Researcher: How does a small helical binder hold a surface where exposed hydrophobic side chains lie among arginines and acidic groups? It has to cover the greasy parts while accommodating the charges. The target is an HTH iclR-type domain-containing protein from Acetobacteraceae, and the design is a 78-residue minibinder.

Target sequence: MARRSLRRPVPVPYARMNEKDRERARGLILAHVRNALVAGPHAVLELRKGLPVEALGAFPIVLNEMVEAGEIASMGHSVYARVPWMPATRKVVASPVKDMVFAALSELAREGSLPEELAENLVLPLKTVQRALVDLEGEGMIHESRIPGRYRPVSRRMASHVRRGAAGRIFADVLSHA

Starting binder: SEDEDIAEYGDAFLSQFENNVGEIKQHGLSEKQIDLLIKKLSEYLKEIAEFFRSKKAKKRFLKRQKKRLKKLKKKLMQ

Folding the sequences together gives this model.
């Protein structure tokens, strides 16, 4: 009877979470960290305070995943910030999905294609197609058409003259001038 | 036509910056850095403009981009 007063929940370690609990915890952490960092850099302890107990066991893992994905940056001293927007830079990554998306864009209408249309036609997840489009744009292979949200191949004539990753290189160069 | 394709590329290029003004401002660019950004964007758009076949289309494109760059600079300086 002497020990009845301890009712504070203890975070479940990530390794002991089932898949449903992991996915729920991940969603909670992503939403919270994204929202908090809009206001600026936060210490890890500040970020942790805003999370429910069922998410705490996954917090270090998901935070590290966000850093590795390039969505947030460690500023040192256990402080994190969202990565400021950067234009796509050239990225050379072999990808069958990227090749499929580019081929589909090369065959489709002059007006360009929506990511949703490409995902439907190729039977691919929308996020997979969206990532491929970001990569292709950064490589200088495609661009947005006159119709917002639609993408087209860079014309064959332009392809030999387009500076790959020009937007990213210009912006990085500007940042380097204090 | 090929001139239309060139214009679309150039328009999309500048749109990358216009659509992200808020995020660009989070970098804390100095006035000097903003001036440099506008200069470099203008220089690249002029490079793109050299691929136009029609002098009329080239002139129209450059006039349009100049107006957009002035507006972008104003937004970044705010």
């Amino acid at each position: 009877m002497a020990r009845r007063s301890l009712r504070r929940p203890v975070p479940v370690p990530y390794a002991r979470m089932n898949e449903k609990d992991r996915e729920r915890a991940r969603g909670l952490i992503l939403a919270h960290v994204r929202n908090a960092l809009v206001a600026g850099p936060h210490a890890v302890l500040e970020l942790r305070k805003g999370l429910p107990v069922e998410a705490l066991g996954a917090f270090p893992i998901v935070l590290n995943e966000m850093v590795e994905a390039g969505e947030i940056a460690s500023m040192g001293h256990s402080v994190y910030a969202r990565v400021p927007w950067m234009p796509a830079t050239r990225k050379v990554v072999a990808s069958p999905v990227k090749d499929m998306v580019f081929a589909a864009l090369s065959e489709l209408a002059r007006e360009g294609s929506l990511p949703e249309e490409l995902a439907e036609n190729l039977v691919l997840p929308l996020k997979t197609v969206q990532r491929a489009l970001v990569d292709l744009e950064g490589e200088g292979m495609i661009h947005e058409s006159r119709i917002p949200g639609r993408y087209r191949p860079v014309s064959r004539r332009m392809a030999s003259h387009v500076r790959r990753g020009a937007a990213g290189r210009i912006f990085a160069d500007v940042l380097s001038h204090a | 036509s090929e001139d239309e394709d060139i214009a679309e590329y150039g328009d999309a290029f500048l749109s990358q910056f216009e659509n992200n003004v808020g995020e660009i401002k989070q970098h804390g660019l100095s006035e000097k850095q903003i001036d440099l950004l506008i200069k470099k964007l203008s220089e690249y758009l002029k490079e793109i403009a050299e691929f136009f076949r029609s002098k009329k289309a080239k002139k129209r494109f450059l006039k349009r981009q100049k107006k957009r760059l002035k507006k972008l600079k104003k937004k970044l300086m705010q």

Modeller: All structures and binding outcomes here are computed rather than measured. The binder's first helix sets acidic residues against target arginines and runs on to target W85 and F171. Its second helix lies along target V174, I170 and H161. This starting design is the current lead.

Researcher: Suppose F51L is introduced into the binder. What happens to its binding?

Modeller: Probably little change at all, by the prediction, so the lead stays. In helix 2, binder F51 rests against target M158 and H161 while its backbone hydrogen-bonds to target R157. Leucine preserves all of this, suggesting that these contacts need no aromatic ring.

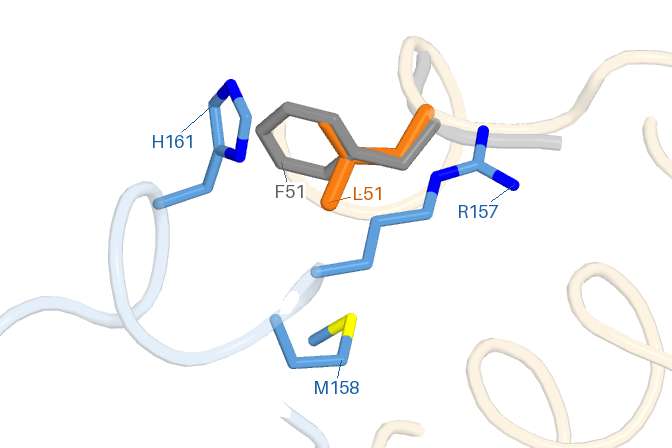
F51L beside target R157, M158 and H161, with the old side chain gray, the new one orange and target residues blue. Dashes in these pictures mark polar contacts in a single prediction; the discussion ignores those that don't recur across predictions.

Researcher: Would K40H count as an affinity-maturing mutation?

Modeller: No, predicted affinity stays flat, and it is not kept. Binder K40, in helix 2, touches target I170 and forms a salt bridge with target D173. Histidine still meets I170 and hydrogen-bonds to D173, so one polar contact may stand in for the other.

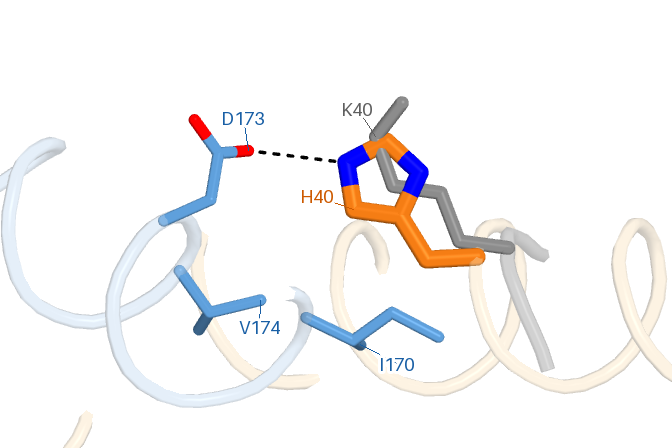
K40H with target I170, D173 and V174.

Researcher: Is Q16I an upgrade?

Modeller: No, more of a sidegrade in the model, so glutamine stays. Binder Q16, in helix 1, only grazes target W85, P87, E137 and A167. Isoleucine settles against the W85 ring, but that hydrophobic contact brings no evident benefit.

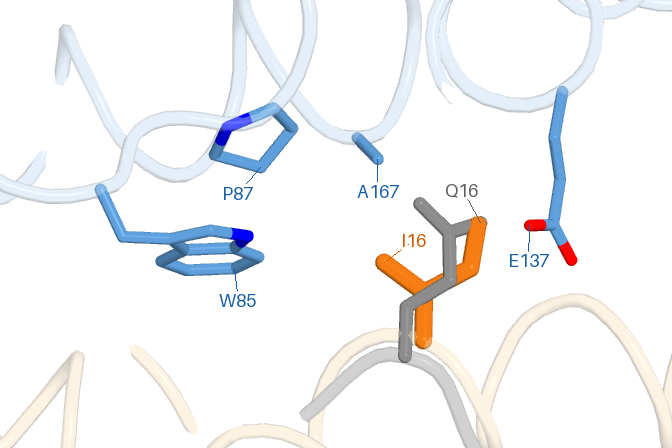
Q16I near target W85, P87, E137 and A167.

Researcher: Which word fits the F51N variant's binding: stronger or weaker?

Modeller: Neither; it is predicted to be about equal and is set aside. Asparagine hydrogen-bonds to target H161 but gives up target M158 and R157, and binder F17 loses target F171. The new polar contact may offset the lost packing.

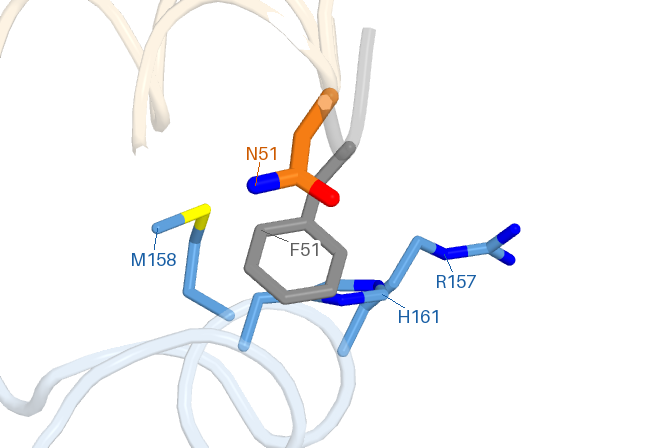
F51N with target R157, M158 and H161.

Researcher: Compared with the current lead, does Q33P improve binding?

Modeller: No, computed binding is on a par, and the lead is unchanged. Binder Q33, early in helix 2, hydrogen-bonds to the backbone of target V174 and H177. Proline cannot donate such bonds and touches target A178 instead. Helices often tolerate proline near their start, which may limit the cost.

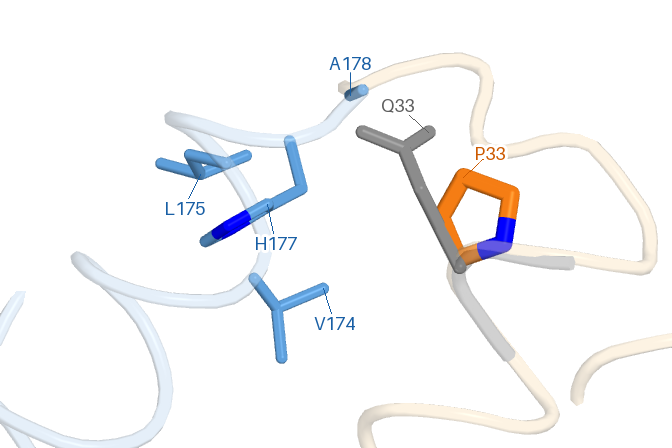
Q33P beside target V174, L175, H177 and A178.

Researcher: Would S1Y/E8L/Q16Y be a gain or a loss for binding?

Modeller: A large predicted loss, so all three are dropped. In the lead, binder S1 at the chain's tip and Q16 only brush the target. Binder E8, in helix 1, forms a salt bridge with target R152 and hydrogen-bonds to the backbone of target R146, neither of which leucine can do. However, the variant cannot be placed reliably on the target, so its contacts are unknown and no single mutation can be blamed.

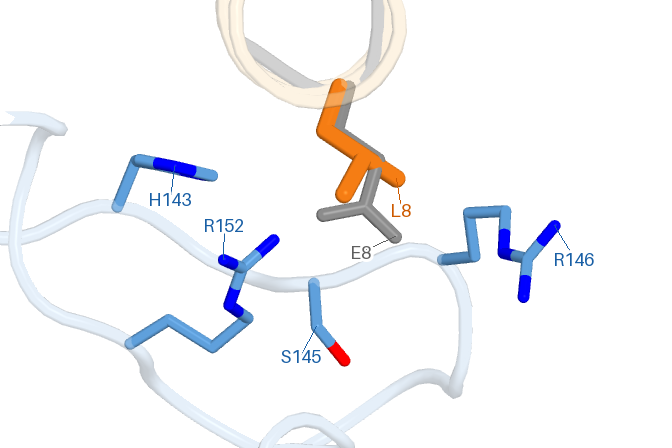
E8L, with the variant laid onto the earlier design's pose, near target H143, S145, R146 and R152.

Researcher: Suppose E8G goes in alone. What happens to binding?

Modeller: Little change is expected, and glutamate stays. Glycine loses the glutamate's polar bonds and scarcely reaches target H143, while binder Y44 loses its hydrogen bond to target R163. New contacts from binder E2 to target S155 and binder Y9 to target G140 may compensate. Losing the E8 salt bridge therefore seems insufficient to explain the previous round.

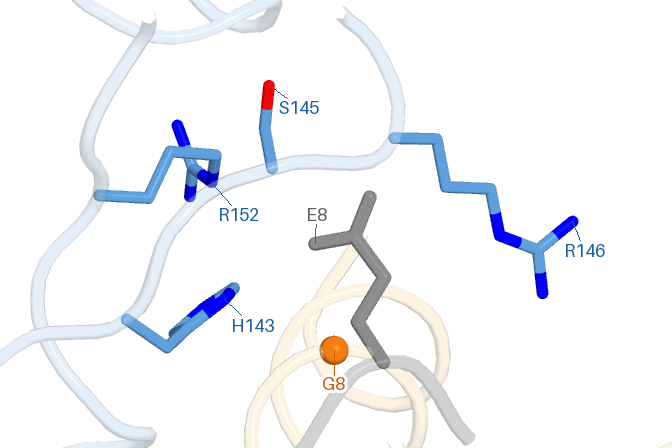
E8G with target H143, S145, R146 and R152.

Researcher: Would R53K mature the binder's affinity?

Modeller: No, modelled affinity stays flat, so arginine remains. Binder R53 sits in a loop close to target R157, positive against positive. Lysine leaves that pairing in place, and a new contact between binder H27 and target M86 makes no apparent difference.

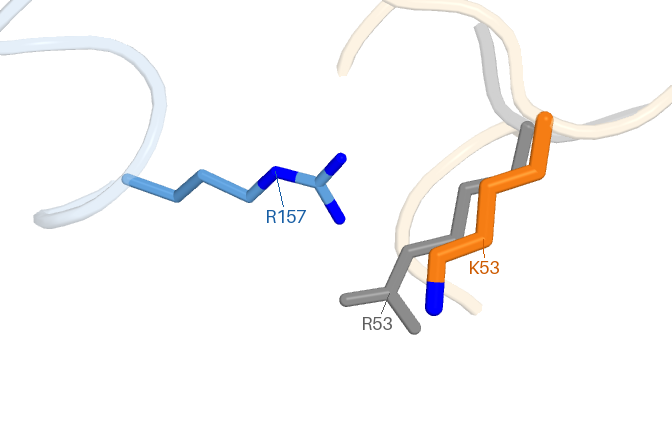
R53K near target R157.

Researcher: Is Q26K an upgrade?

Modeller: No, a predicted sidegrade, and it is not adopted. Binder Q26, in helix 1, hardly reaches target R82. Lysine lies against target P84 but brings its positive charge near that arginine, so packing and repulsion may cancel.

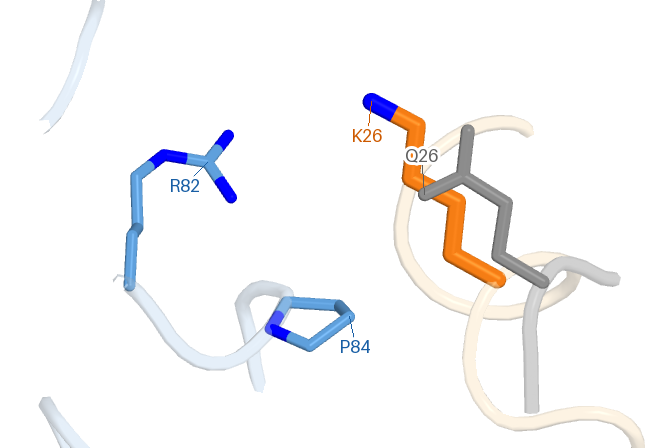
Q26K beside target R82 and P84.

Researcher: Pick the word for binding with F17S: stronger or weaker?

Modeller: Neither; about equal in the prediction, so phenylalanine stays. From helix 1, binder F17 contacts target W85, P87, A167 and F171, whereas serine holds no lasting contact. Binder E2 and D3 gain polar bonds around target R157, but other contacts disappear too, and the tolerance is not fully explained.

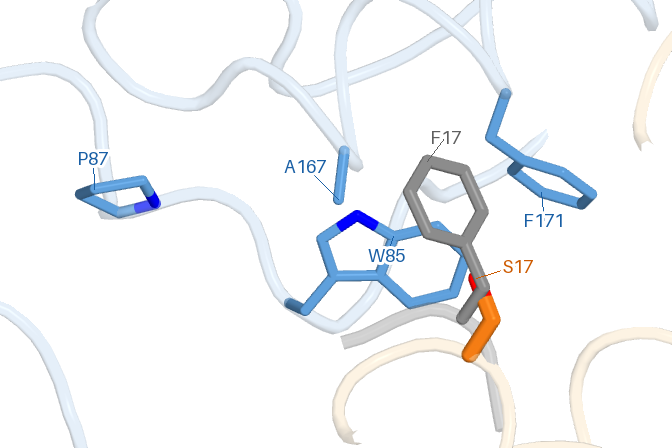
F17S with target W85, P87, A167 and F171.

Researcher: Against the current lead, does the N20R version bind better?

Modeller: Yes, predicted binding improves, and this becomes the current lead. Binder N20, in helix 1, touches target W85. Arginine keeps that contact and adds a salt bridge to target E137. Its long, positively charged side chain plausibly suits an aromatic ring with an acid nearby. Binder Q16 also settles onto W85, while binder F17 loses target F171.

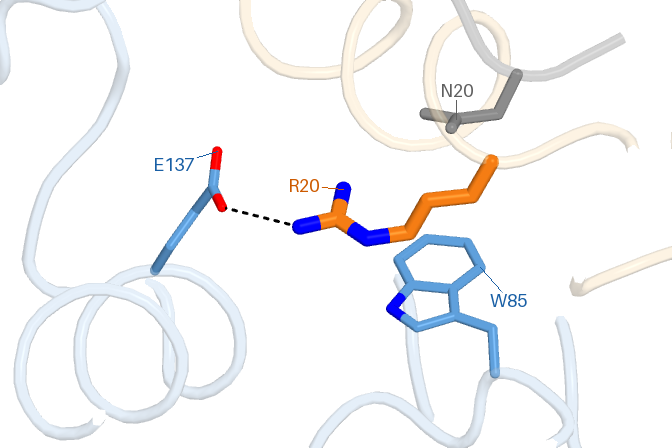
N20R beside target W85 and E137.

Researcher: Would adding E23Y/K40H/Y44G be a gain or a loss?

Modeller: A predicted gain, and all three join N20R in the current lead. In helix 1, binder Y23 gives up the glutamate's salt bridge to target R82, keeps target W85 and adds target P84 and F171, a patch suited to a ring. Binder H40 replaces the salt bridge to target D173 with hydrogen bonds to D173 and target R164.

In helix 2, binder G44 abandons the tyrosine's packing against target R163, A166 and I170. Meanwhile binder F13 moves from A166 to target R164, G165 and I170, perhaps using the vacated room. K40H alone is neutral in the starting design, but the credit here cannot be assigned to any one mutation.

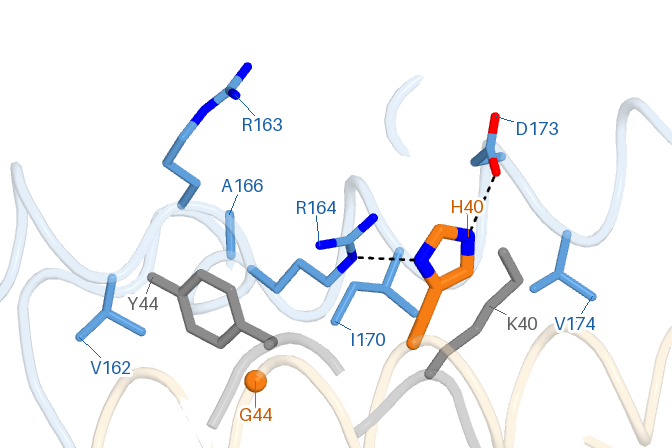
K40H/Y44G among target V162, R163, R164, A166, I170 and D173.

Researcher: Suppose F51L is introduced into this lead. What happens to binding?

Modeller: It is predicted to improve, and the mutation is carried forward. In this background, binder F51 touches target R157, M158 and H161 but lacks its backbone hydrogen bond to R157. Leucine keeps the packing and restores the bond. Elsewhere, binder A12 gains target E144, binder L41 gains target I170, and binder R20 bonds to the backbone of target V83. Since the same mutation is neutral in the first round, its value seems to depend on the surrounding interface.

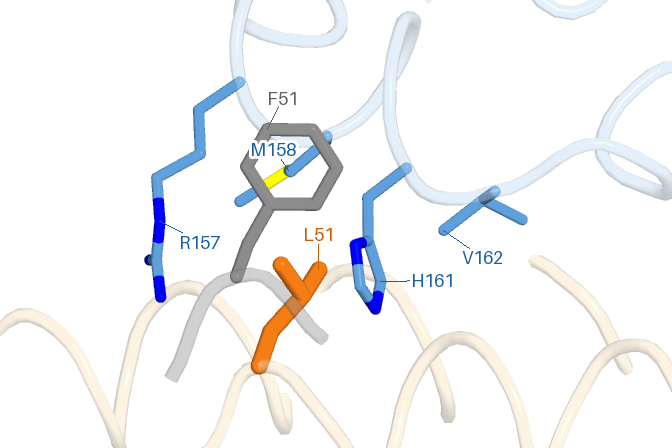
F51L with target R157, M158, H161 and V162.

Researcher: Would N19F be considered affinity-maturing?

Modeller: No, it sharply erodes predicted affinity and is discarded. Binder N19, in helix 1, lies against target V38 and R82. Phenylalanine instead meets target P148, with the binder in a shifted pose. Binder E4, E8 and Y9 lose contacts with target R146, H143 and V154, respectively, and new contacts apparently fail to compensate. The bulky ring may fit poorly in the original arrangement.

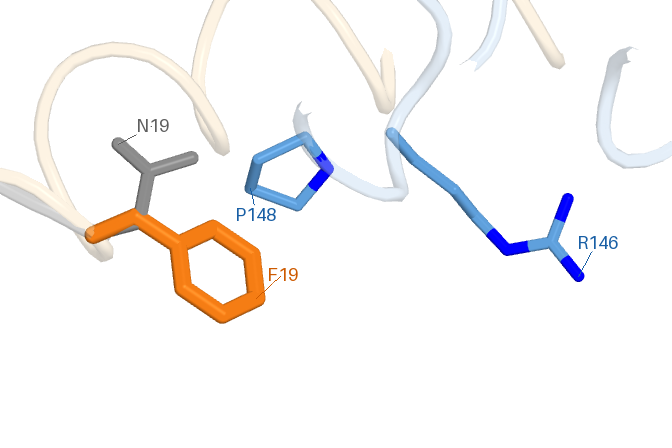
N19F, with the old binder laid onto the new pose, near target R146 and P148.

Researcher: Is R20L an upgrade?

Modeller: No, a predicted downgrade, so arginine stays. Leucine finds target M75 and F171 but forfeits the salt bridge to target E137, the bond to target V83's backbone and the contact with target W85. Binder Q16 and F17 also lose interactions with W85. Since arginine outperforms both asparagine and leucine, its reach and charge probably matter more than hydrophobicity.

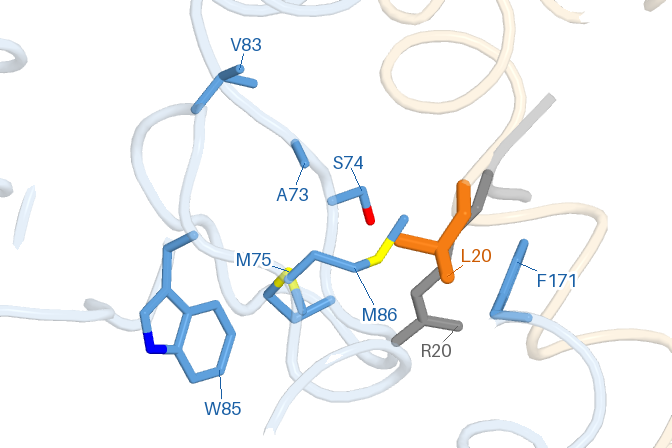
R20L among target M75, V83, W85 and F171.

Researcher: Which describes the F13M variant's binding: stronger or weaker?

Modeller: Much weaker, as modelled, and it is not kept. Binder F13, in helix 1, sits against target R164, G165 and I170, while methionine only skims target A166. A flat, rigid ring may cover this glycine-containing stretch in a way that a flexible chain cannot.

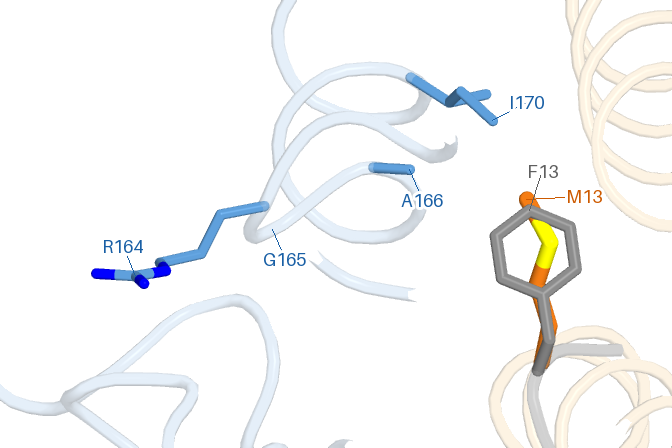
F13M beside target R164, G165, A166 and I170.

Researcher: Which design comes out best overall?

Modeller: The one carrying N20R/E23Y/K40H/Y44G/F51L. It is predicted to bind far better than the starting design, and its interface is modelled with confidence.

Final binder: SEDEDIAEYGDAFLSQFENRVGYIKQHGLSEKQIDLLIKHLSEGLKEIAELFRSKKAKKRFLKRQKKRLKKLKKKLMQ

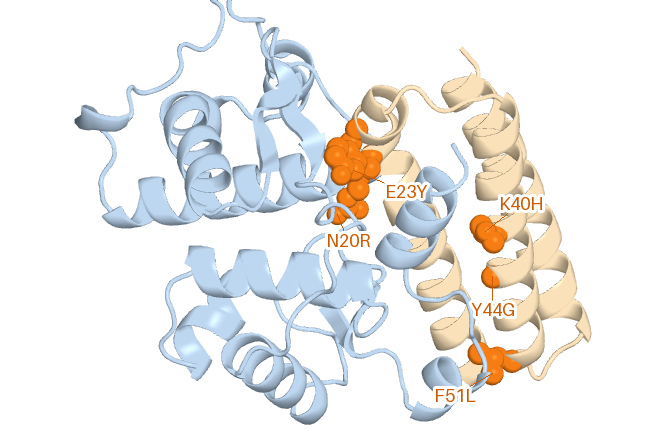
The whole final complex, with the target pale blue, the binder pale orange and the side chains that differ from the start as orange spheres.

Researcher: What does this target want from a binder?

Modeller: On binder helix 1, the predictions favor phenylalanine at 13 against target G165 and I170, arginine at 20 spanning target W85 and E137, and a small polar asparagine at 19. As a set, they favor tyrosine at binder 23 over target P84 and F171, histidine at binder 40 near target R164, and glycine at binder 44. With those in place, leucine is preferred at binder 51, against target M158 and H161.

They argue against a bulky ring at binder 19, leucine at 20, methionine at 13 and the S1Y/E8L/Q16Y combination. The single mutations at binder 8, 16, 17, 26, 33 and 53 change little in the starting design, so a visible contact need not be essential. As position 51 shows, though, a mutation predicted to be neutral in one background can help in another.